# Designing a minibinder for ribosomal protein bS6

The target is bS6, a protein of the bacterial small ribosomal subunit. Its site combines the N-terminal segment, neighboring strands and a loop farther along the chain.

Target sequence: MKLSDIKVVRPYEAIVIMHPDASTEDQKSLFKKNQKIIQDHSGKVNHIDSWGKRTLATPINGETKAYYFHSTFMAAPDTIKELERTMRINEKVLRFFHKVLDPRIDLQKHVDDFKTSLAANLQKAKEREAKARERRAAMAAAKAEQF

Starting binder, 94 residues: SKVFRFPAPGGRQFVVVIFEDEYEDSRGRQRPYFRLQIRLYDLTSGKPRPVDAFLAYIRNEEDVRRLIEILRAAKGREFRSMREFLNYLENELQ

Backbone model:
């Protein structure tokens, strides 16, 4: 056997955004299918996280909320084509993104860093919305005092 | 899992890890496969820093057994780069 006959793999990161009406079974079925595709291409899922139903910054197909999923996995590059083909025809999938990661990194540390960064960004968004509400309330109060 | 370490110049080290895993074939049978991870680390800082990597999966059990024998026989051998290491393994597998 030569090393050229070995299946070379890369770490990938994915974001999958599903319709807010996607049932638990719709969600499980999607990721079971994706895991099967990854395994059939000599890959392995590292992790799948549900971040729950989130408000979208920009509506997708008229939806203002959606389920967010974050996953990482090891796969040969040709795996991505099949994953994207099957998600593109799934009516409950609104959007998906795949990114190849640097094979030198510790994949679990990358996942941990991602979760920390996401949590921080969500907290900043909450703080900005709270300040905007305070400003609107103050402007409304000031206007009411004029009359 | 099996772990092998090989020195490299400049305070670096190759770390080879072989994981045994399973997949389901087209007939529904559980079959073994092996995950090969070769990383080159720079050890000159307080924390090992990865500077190169080769990641692969191998489904042939005999090929993995031969690879493990080659890795054992190469104990203590120094390799200057990932290319040199991979070339060595390929030549020994012939």
């Amino acid at each position: 056997m030569k090393l050229s006959d070995i299946k070379v793999v890369r770490p990938y990161e994915a974001i999958v955004i599903m319709h807010p009406d996607a049932s638990t079974e719709d969600q499980k079925s999607l990721f079971k299918k994706n895991q099967k595709i990854i395994q059939d291409h000599s890959g392995k899922v590292n992790h799948i996280d549900s971040w729950g139903k989130r408000t979208l910054a920009t509506p997708i197909n008229g939806e203002t909320k959606a389920y967010y999923f974050h996953s990482t996995f090891m796969a040969a590059p040709d795996t991505i084509k099949e994953l994207e083909r099957t998600m593109r025809i799934n009516e409950k999938v609104l959007r998906f993104f795949h990114k190849v990661l640097d094979p030198r990194i510790d994949l679990q540390k990358h996942v941990d860093d991602f979760k920390t960064s996401l949590a921080a960004n969500l907290q900043k968004a909450k703080e900005r919305e709270a300040k905007a509400r305070e400003r609107r309330a103050a402007m409304a109060a000031a206007k009411a005092e004029q009359f | 899992s099996k772990v092998f370490r090989f020195p490299a110049p400049g305070g670096r080290q190759f770390v080879v890890v072989i994981f045994e895993d399973e997949y389901e074939d087209s007939r529904g049978r559980q079959r073994p496969y092996f995950r090969l991870q070769i990383r080159l680390y720079d050890l000159t800082s307080g924390k090992p820093r990865p500077v190169d990597a080769f990641l692969a999966y191998i489904r042939n059990e005999e090929d993995v057994r031969r690879l493990i024998e080659i890795l054992r026989a190469a104990k203590g051998r120094e390799f200057r780069s990932m290319r040199e290491f991979l070339n060595y393994l390929e030549n020994e597998l012939q």

All structures and binding effects here come from computational prediction, not from experiment. Each design mutates the reference, meaning the best binder so far, and mutations carry forward only when they improve on it.

## Design 1

Does D to L at position 63 reduce binding?

Prediction: No, binding holds. Both side chains meet target M1 from the binder's first helix, so removing the charge brings this position no new partner.

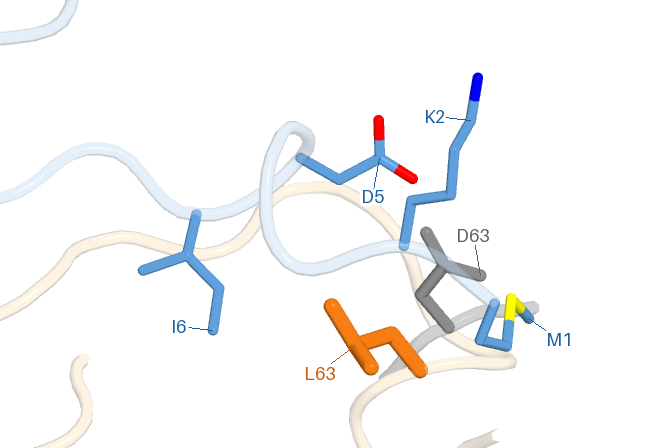
D to L at position 63, old side chain gray and new orange, with target M1, K2, D5 and I6 in blue. In every panel, a dashed line is a polar contact in that particular model; the description keeps to bonds found in a majority of the models.

## Design 2

How does Y to S at position 57 compare with the reference in affinity?

Prediction: It outperforms the reference and replaces it. This fourth-strand position keeps its backbone pairing with target K7, gives up packing against target V9, G43 and M74, and gains a hydrogen bond to the target's S42 backbone. Binder R39 also gains one to target P103. A small polar residue seems to fit better.

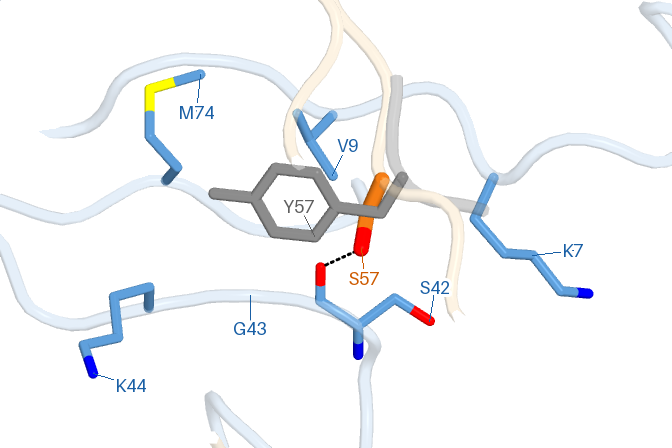
Y to S at position 57, with target K7, V9, S42 and M74.

## Design 3

Do R to W at position 39 and E to M at position 90 make the binder stick better?

Prediction: No, they make binding worse. Tryptophan rests against target R104 but loses arginine's hydrogen bonds to the target backbone at P103 and R104. Position 90 still meets target L3. The lost bonds are the likelier cause, though neither mutation is tested alone.

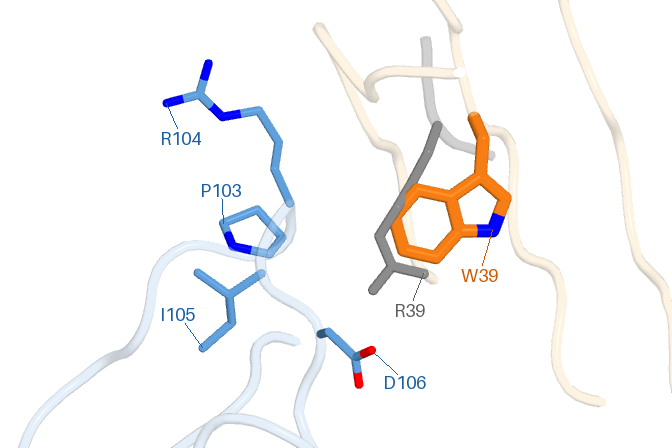
R to W at position 39, with target P103 and R104.

## Design 4

Where does L to W at position 89 land relative to the reference?

Prediction: On par. Leucine in the second helix only grazes target L3, while tryptophan lies against target L3 and I6. The added contact brings no evident benefit.

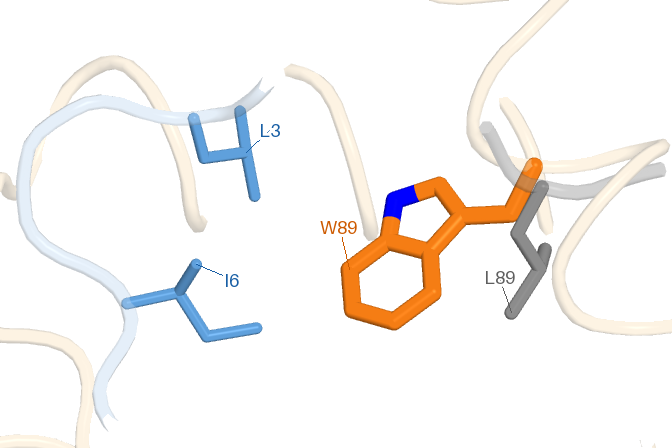
L to W at position 89, with target L3 and I6.

## Design 5

Would D to N at position 21 outcompete the reference?

Prediction: No, plausibly it would lose. Aspartate in the second strand forms a salt bridge with target K44. Asparagine, similar in size but neutral, merely touches that lysine, suggesting that charge matters.

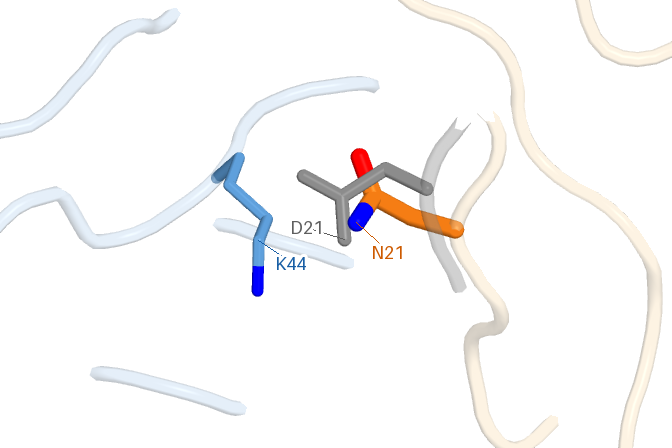
D to N at position 21, with target K44.

## Design 6

Is L to M at position 89 enhancing, neutral or detrimental for affinity?

Prediction: Neutral. Methionine trades a glancing touch on target L3 for contact with target M1. This position appears to tolerate different hydrophobic residues.

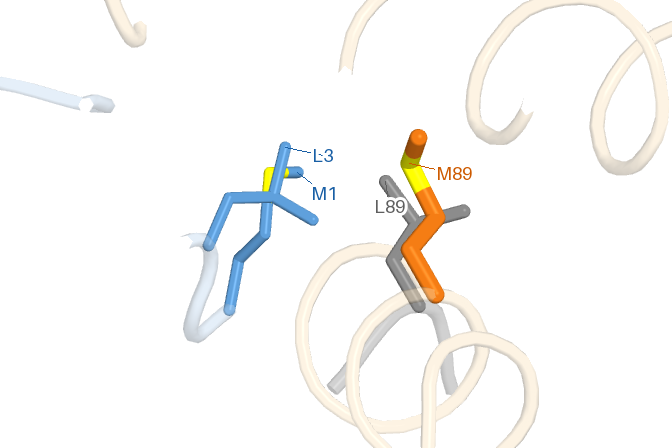
L to M at position 89, with target M1 and L3.

## Design 7

Do D to L at position 21 and R to N at position 39 reduce binding?

Prediction: Yes, sharply. Leucine loses the salt bridge to target K44, and the short asparagine only brushes target P103, losing the hydrogen bonds to that loop. Both losses may contribute, in unknown shares.

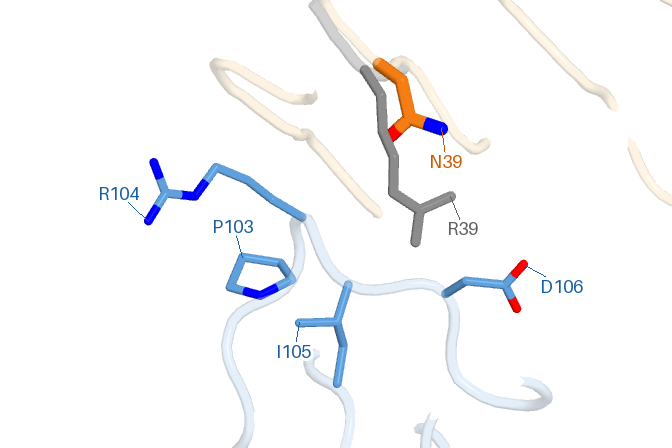
R to N at position 39, with target P103 and R104.

## Design 8

How does A to W at position 56 compare with the reference in affinity?

Prediction: It falls far short. Alanine lightly touches target residues I6 through V9, while tryptophan presses on I6 and V8. Although contacts appear elsewhere too, its bulk may strain the backbone pairing on either side.

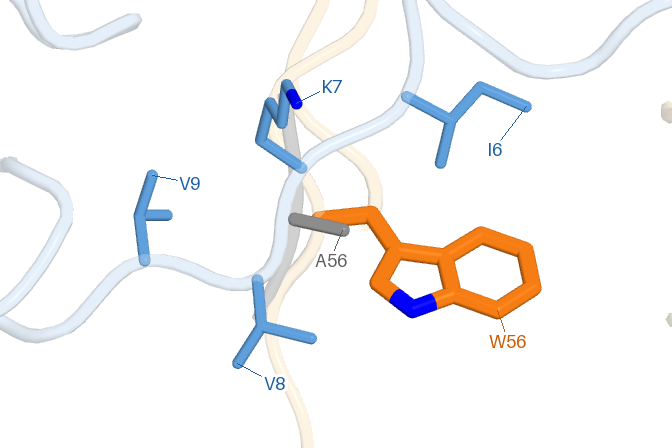
A to W at position 56, with target I6 through V9.

## Design 9

Does D to V at position 63 make the binder stick better?

Prediction: Yes, it improves binding, and valine joins the reference. Contact shifts from target M1 to target D5 and I6. Since leucine makes no difference here, valine's compact, branched shape probably matters more than hydrophobicity alone.

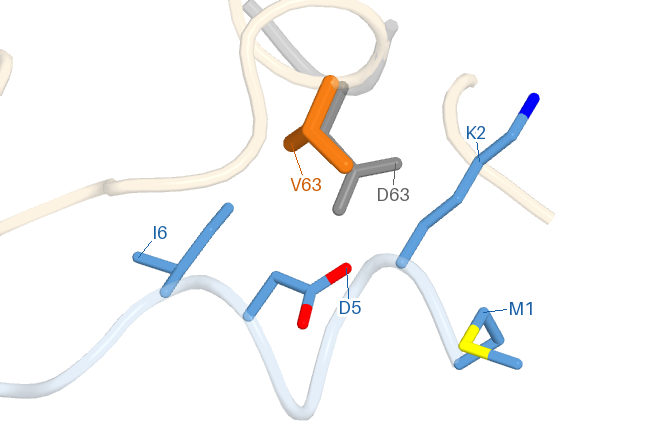
D to V at position 63, with target M1, D5 and I6.

## Design 10

Where does R to F at position 35, with E to A at position 90, land relative to the reference?

Prediction: Above it, so both carry forward. Arginine in the third strand has no stable target partner, whereas phenylalanine lies against target G43 and K44. Alanine keeps the contact with target L3. Binder Y33 gains a hydrogen bond to the target's G43 backbone, while it and binder E22 lose contacts with target K44. Replacing a positive charge with a ring beside that lysine plausibly helps, but the two mutations cannot be separated.

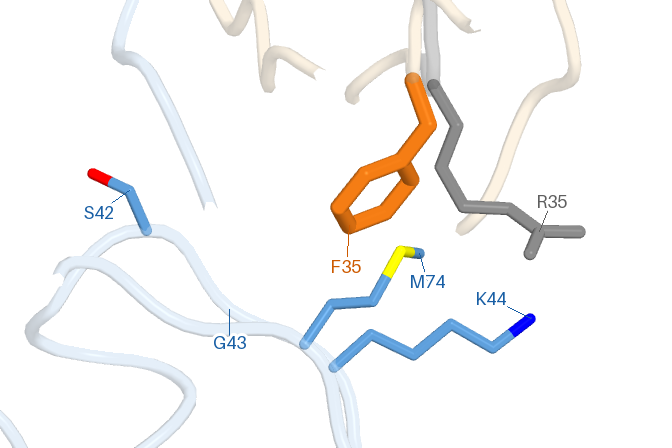
R to F at position 35, with target G43 and K44.

## Design 11

Would Y to F at position 23 outcompete the reference?

Prediction: Plausibly not; they look evenly matched. Either ring only skims target Q39, so the hydroxyl seems dispensable.

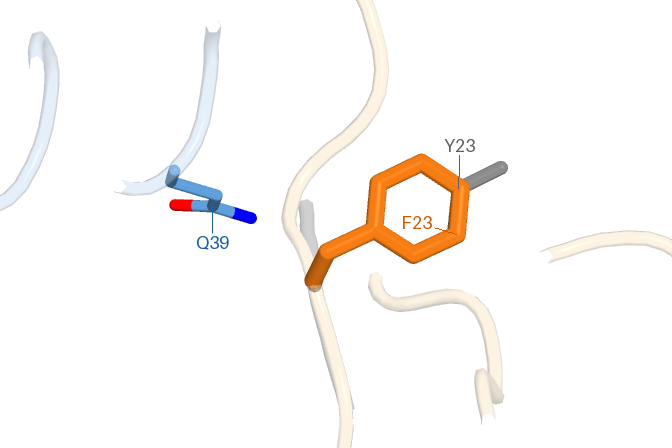
Y to F at position 23, with target Q39.

## Design 12

Is A to V at position 56 enhancing, neutral or detrimental for affinity?

Prediction: Detrimental. Valine sits more firmly against target I6, K7 and V8, but binder L55 loses target P11. As with tryptophan, the paired strands seem to leave little room beyond alanine.

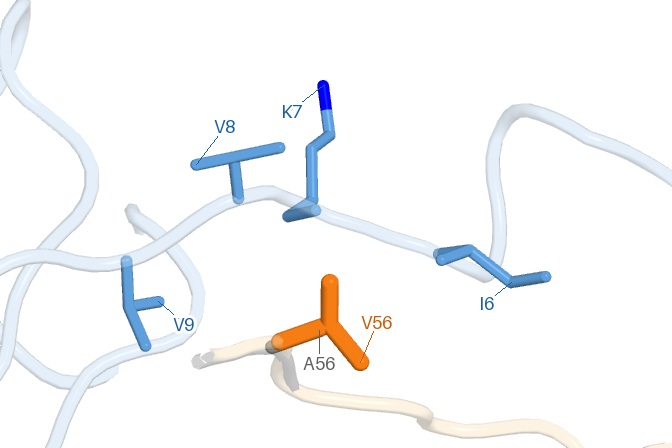
A to V at position 56, with target I6 through V9.

## Design 13

Does L to W at position 55 reduce binding?

Prediction: Yes, it reduces it. Tryptophan keeps leucine's backbone pairing with target V9 and contacts with target P11 and P103, and reaches target M74 and L107. It also hydrogen-bonds to the P103 backbone, while binder R39 loses its own bond there. The ring may displace that arginine.

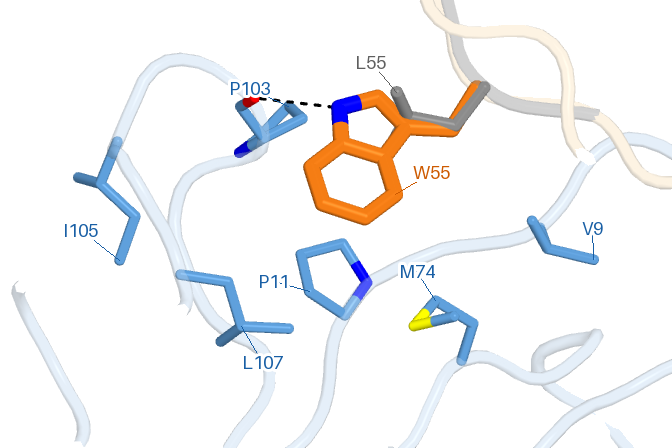
L to W at position 55, with target V9, P11, M74, P103 and L107.

## Design 14

How does D to E at position 21 compare with the reference in affinity?

Prediction: It matches the reference closely. Glutamate preserves the salt bridge with target K44, suggesting that charge counts for more than length.

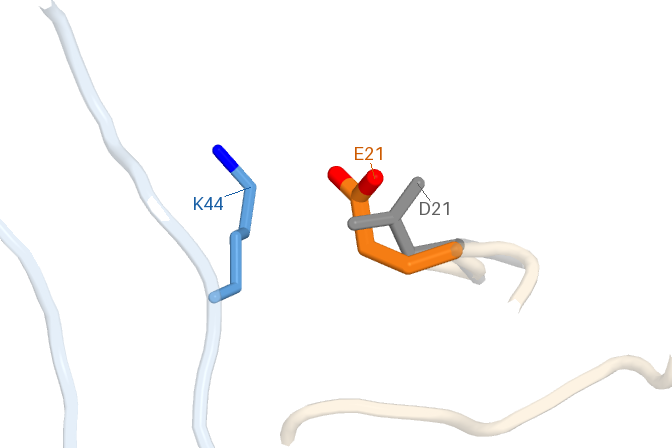
D to E at position 21, with target K44.

## Design 15

Does I to S at position 58 make the binder stick better?

Prediction: No, binding stays roughly where it is. Serine still touches target I6 and adds a hydrogen bond to the target's D5 backbone, perhaps offsetting its smaller nonpolar surface.

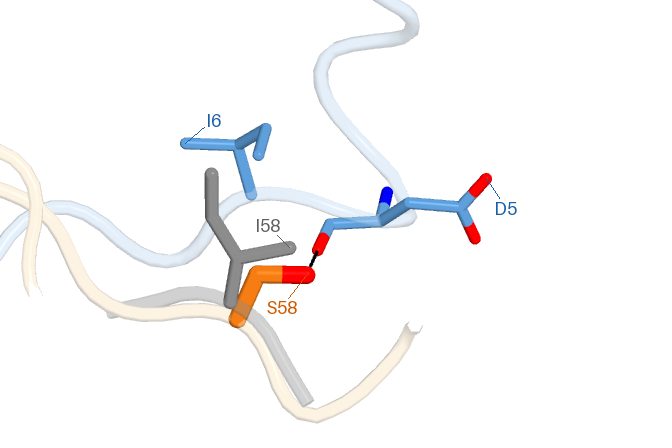
I to S at position 58, with target D5 and I6.

## Design 16

Where does P to E at position 50, with L to Y at position 55, land relative to the reference?

Prediction: Far below it. Position 50 still meets target R104. Tyrosine reaches target M74 and bonds to the target's P103 backbone, while binder R39 loses its hydrogen bonds to that loop. This echoes tryptophan at 55, although losing proline's rigidity may also hurt.

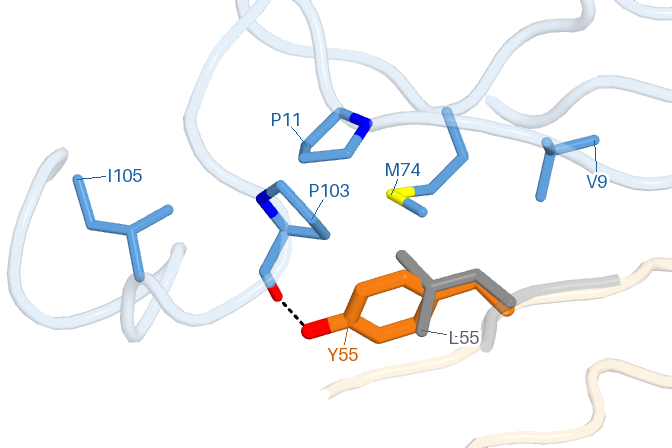
L to Y at position 55, with target V9, P11, M74 and P103.

## Design 17

Would E to A at position 24 outcompete the reference?

Prediction: Plausibly not; the two look level. Both residues scarcely reach target Q39, so this second-strand position seems peripheral.

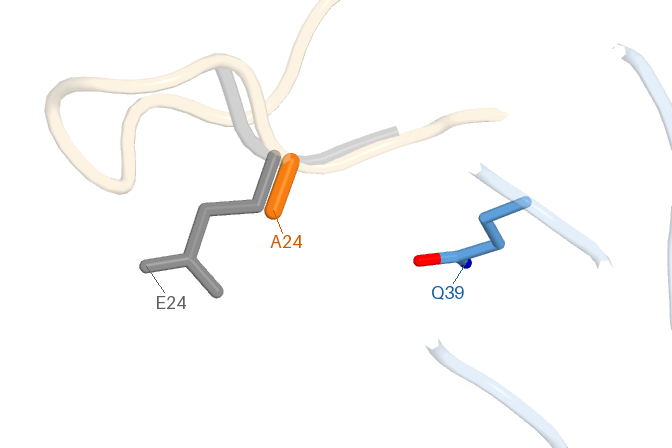
E to A at position 24, with target Q39.

## Design 18

Is E to M at position 22 enhancing, neutral or detrimental for affinity?

Prediction: Neutral. Contact with target Q39 is marginal either way, and a new contact between binder F54 and target I6 makes no apparent difference.

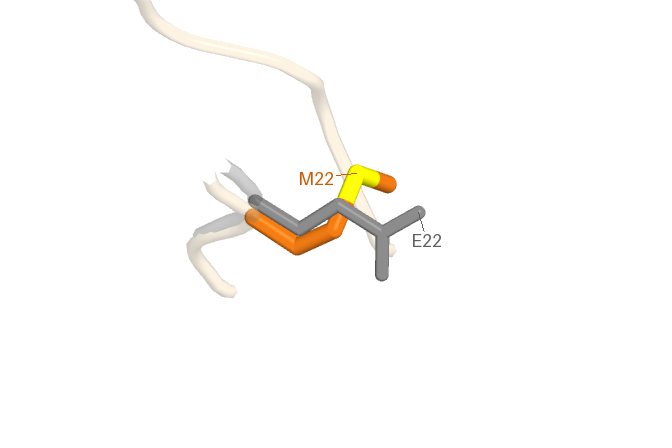
E to M at position 22, with no target residue near enough to draw.

## What the target wants

The best binder is design 10, predicted to be far better than the start. It carries F35, S57, V63 and A90.

Final sequence: SKVFRFPAPGGRQFVVVIFEDEYEDSRGRQRPYFFLQIRLYDLTSGKPRPVDAFLASIRNEEVVRRLIEILRAAKGREFRSMREFLNYLANELQ

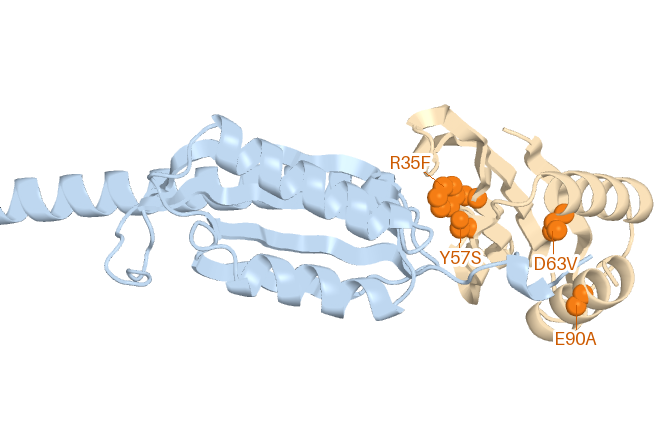
The final complex, target pale blue and binder pale orange, with side chains that differ from the start as orange spheres.

The predictions favor a binder strand that pairs with target V9 and K7 through positions 55 and 57. Along it they prefer modest side chains: leucine at 55, alanine at 56 and serine at 57.

Around that strand, they favor an acid at 21 for target K44, arginine at 39 for the target backbone at P103 and R104, and valine at 63 against target I6. Phenylalanine at 35 and alanine at 90 are favored as a pair. Binder positions 22, 23, 24, 58 and 89 tolerate the mutations tried.

The predictions argue against neutralizing position 21, enlarging 56 or putting an aromatic ring at 55. Replacing binder R39 also looks risky, though it is never mutated alone. At this site, extra contacts do not by themselves improve predicted binding.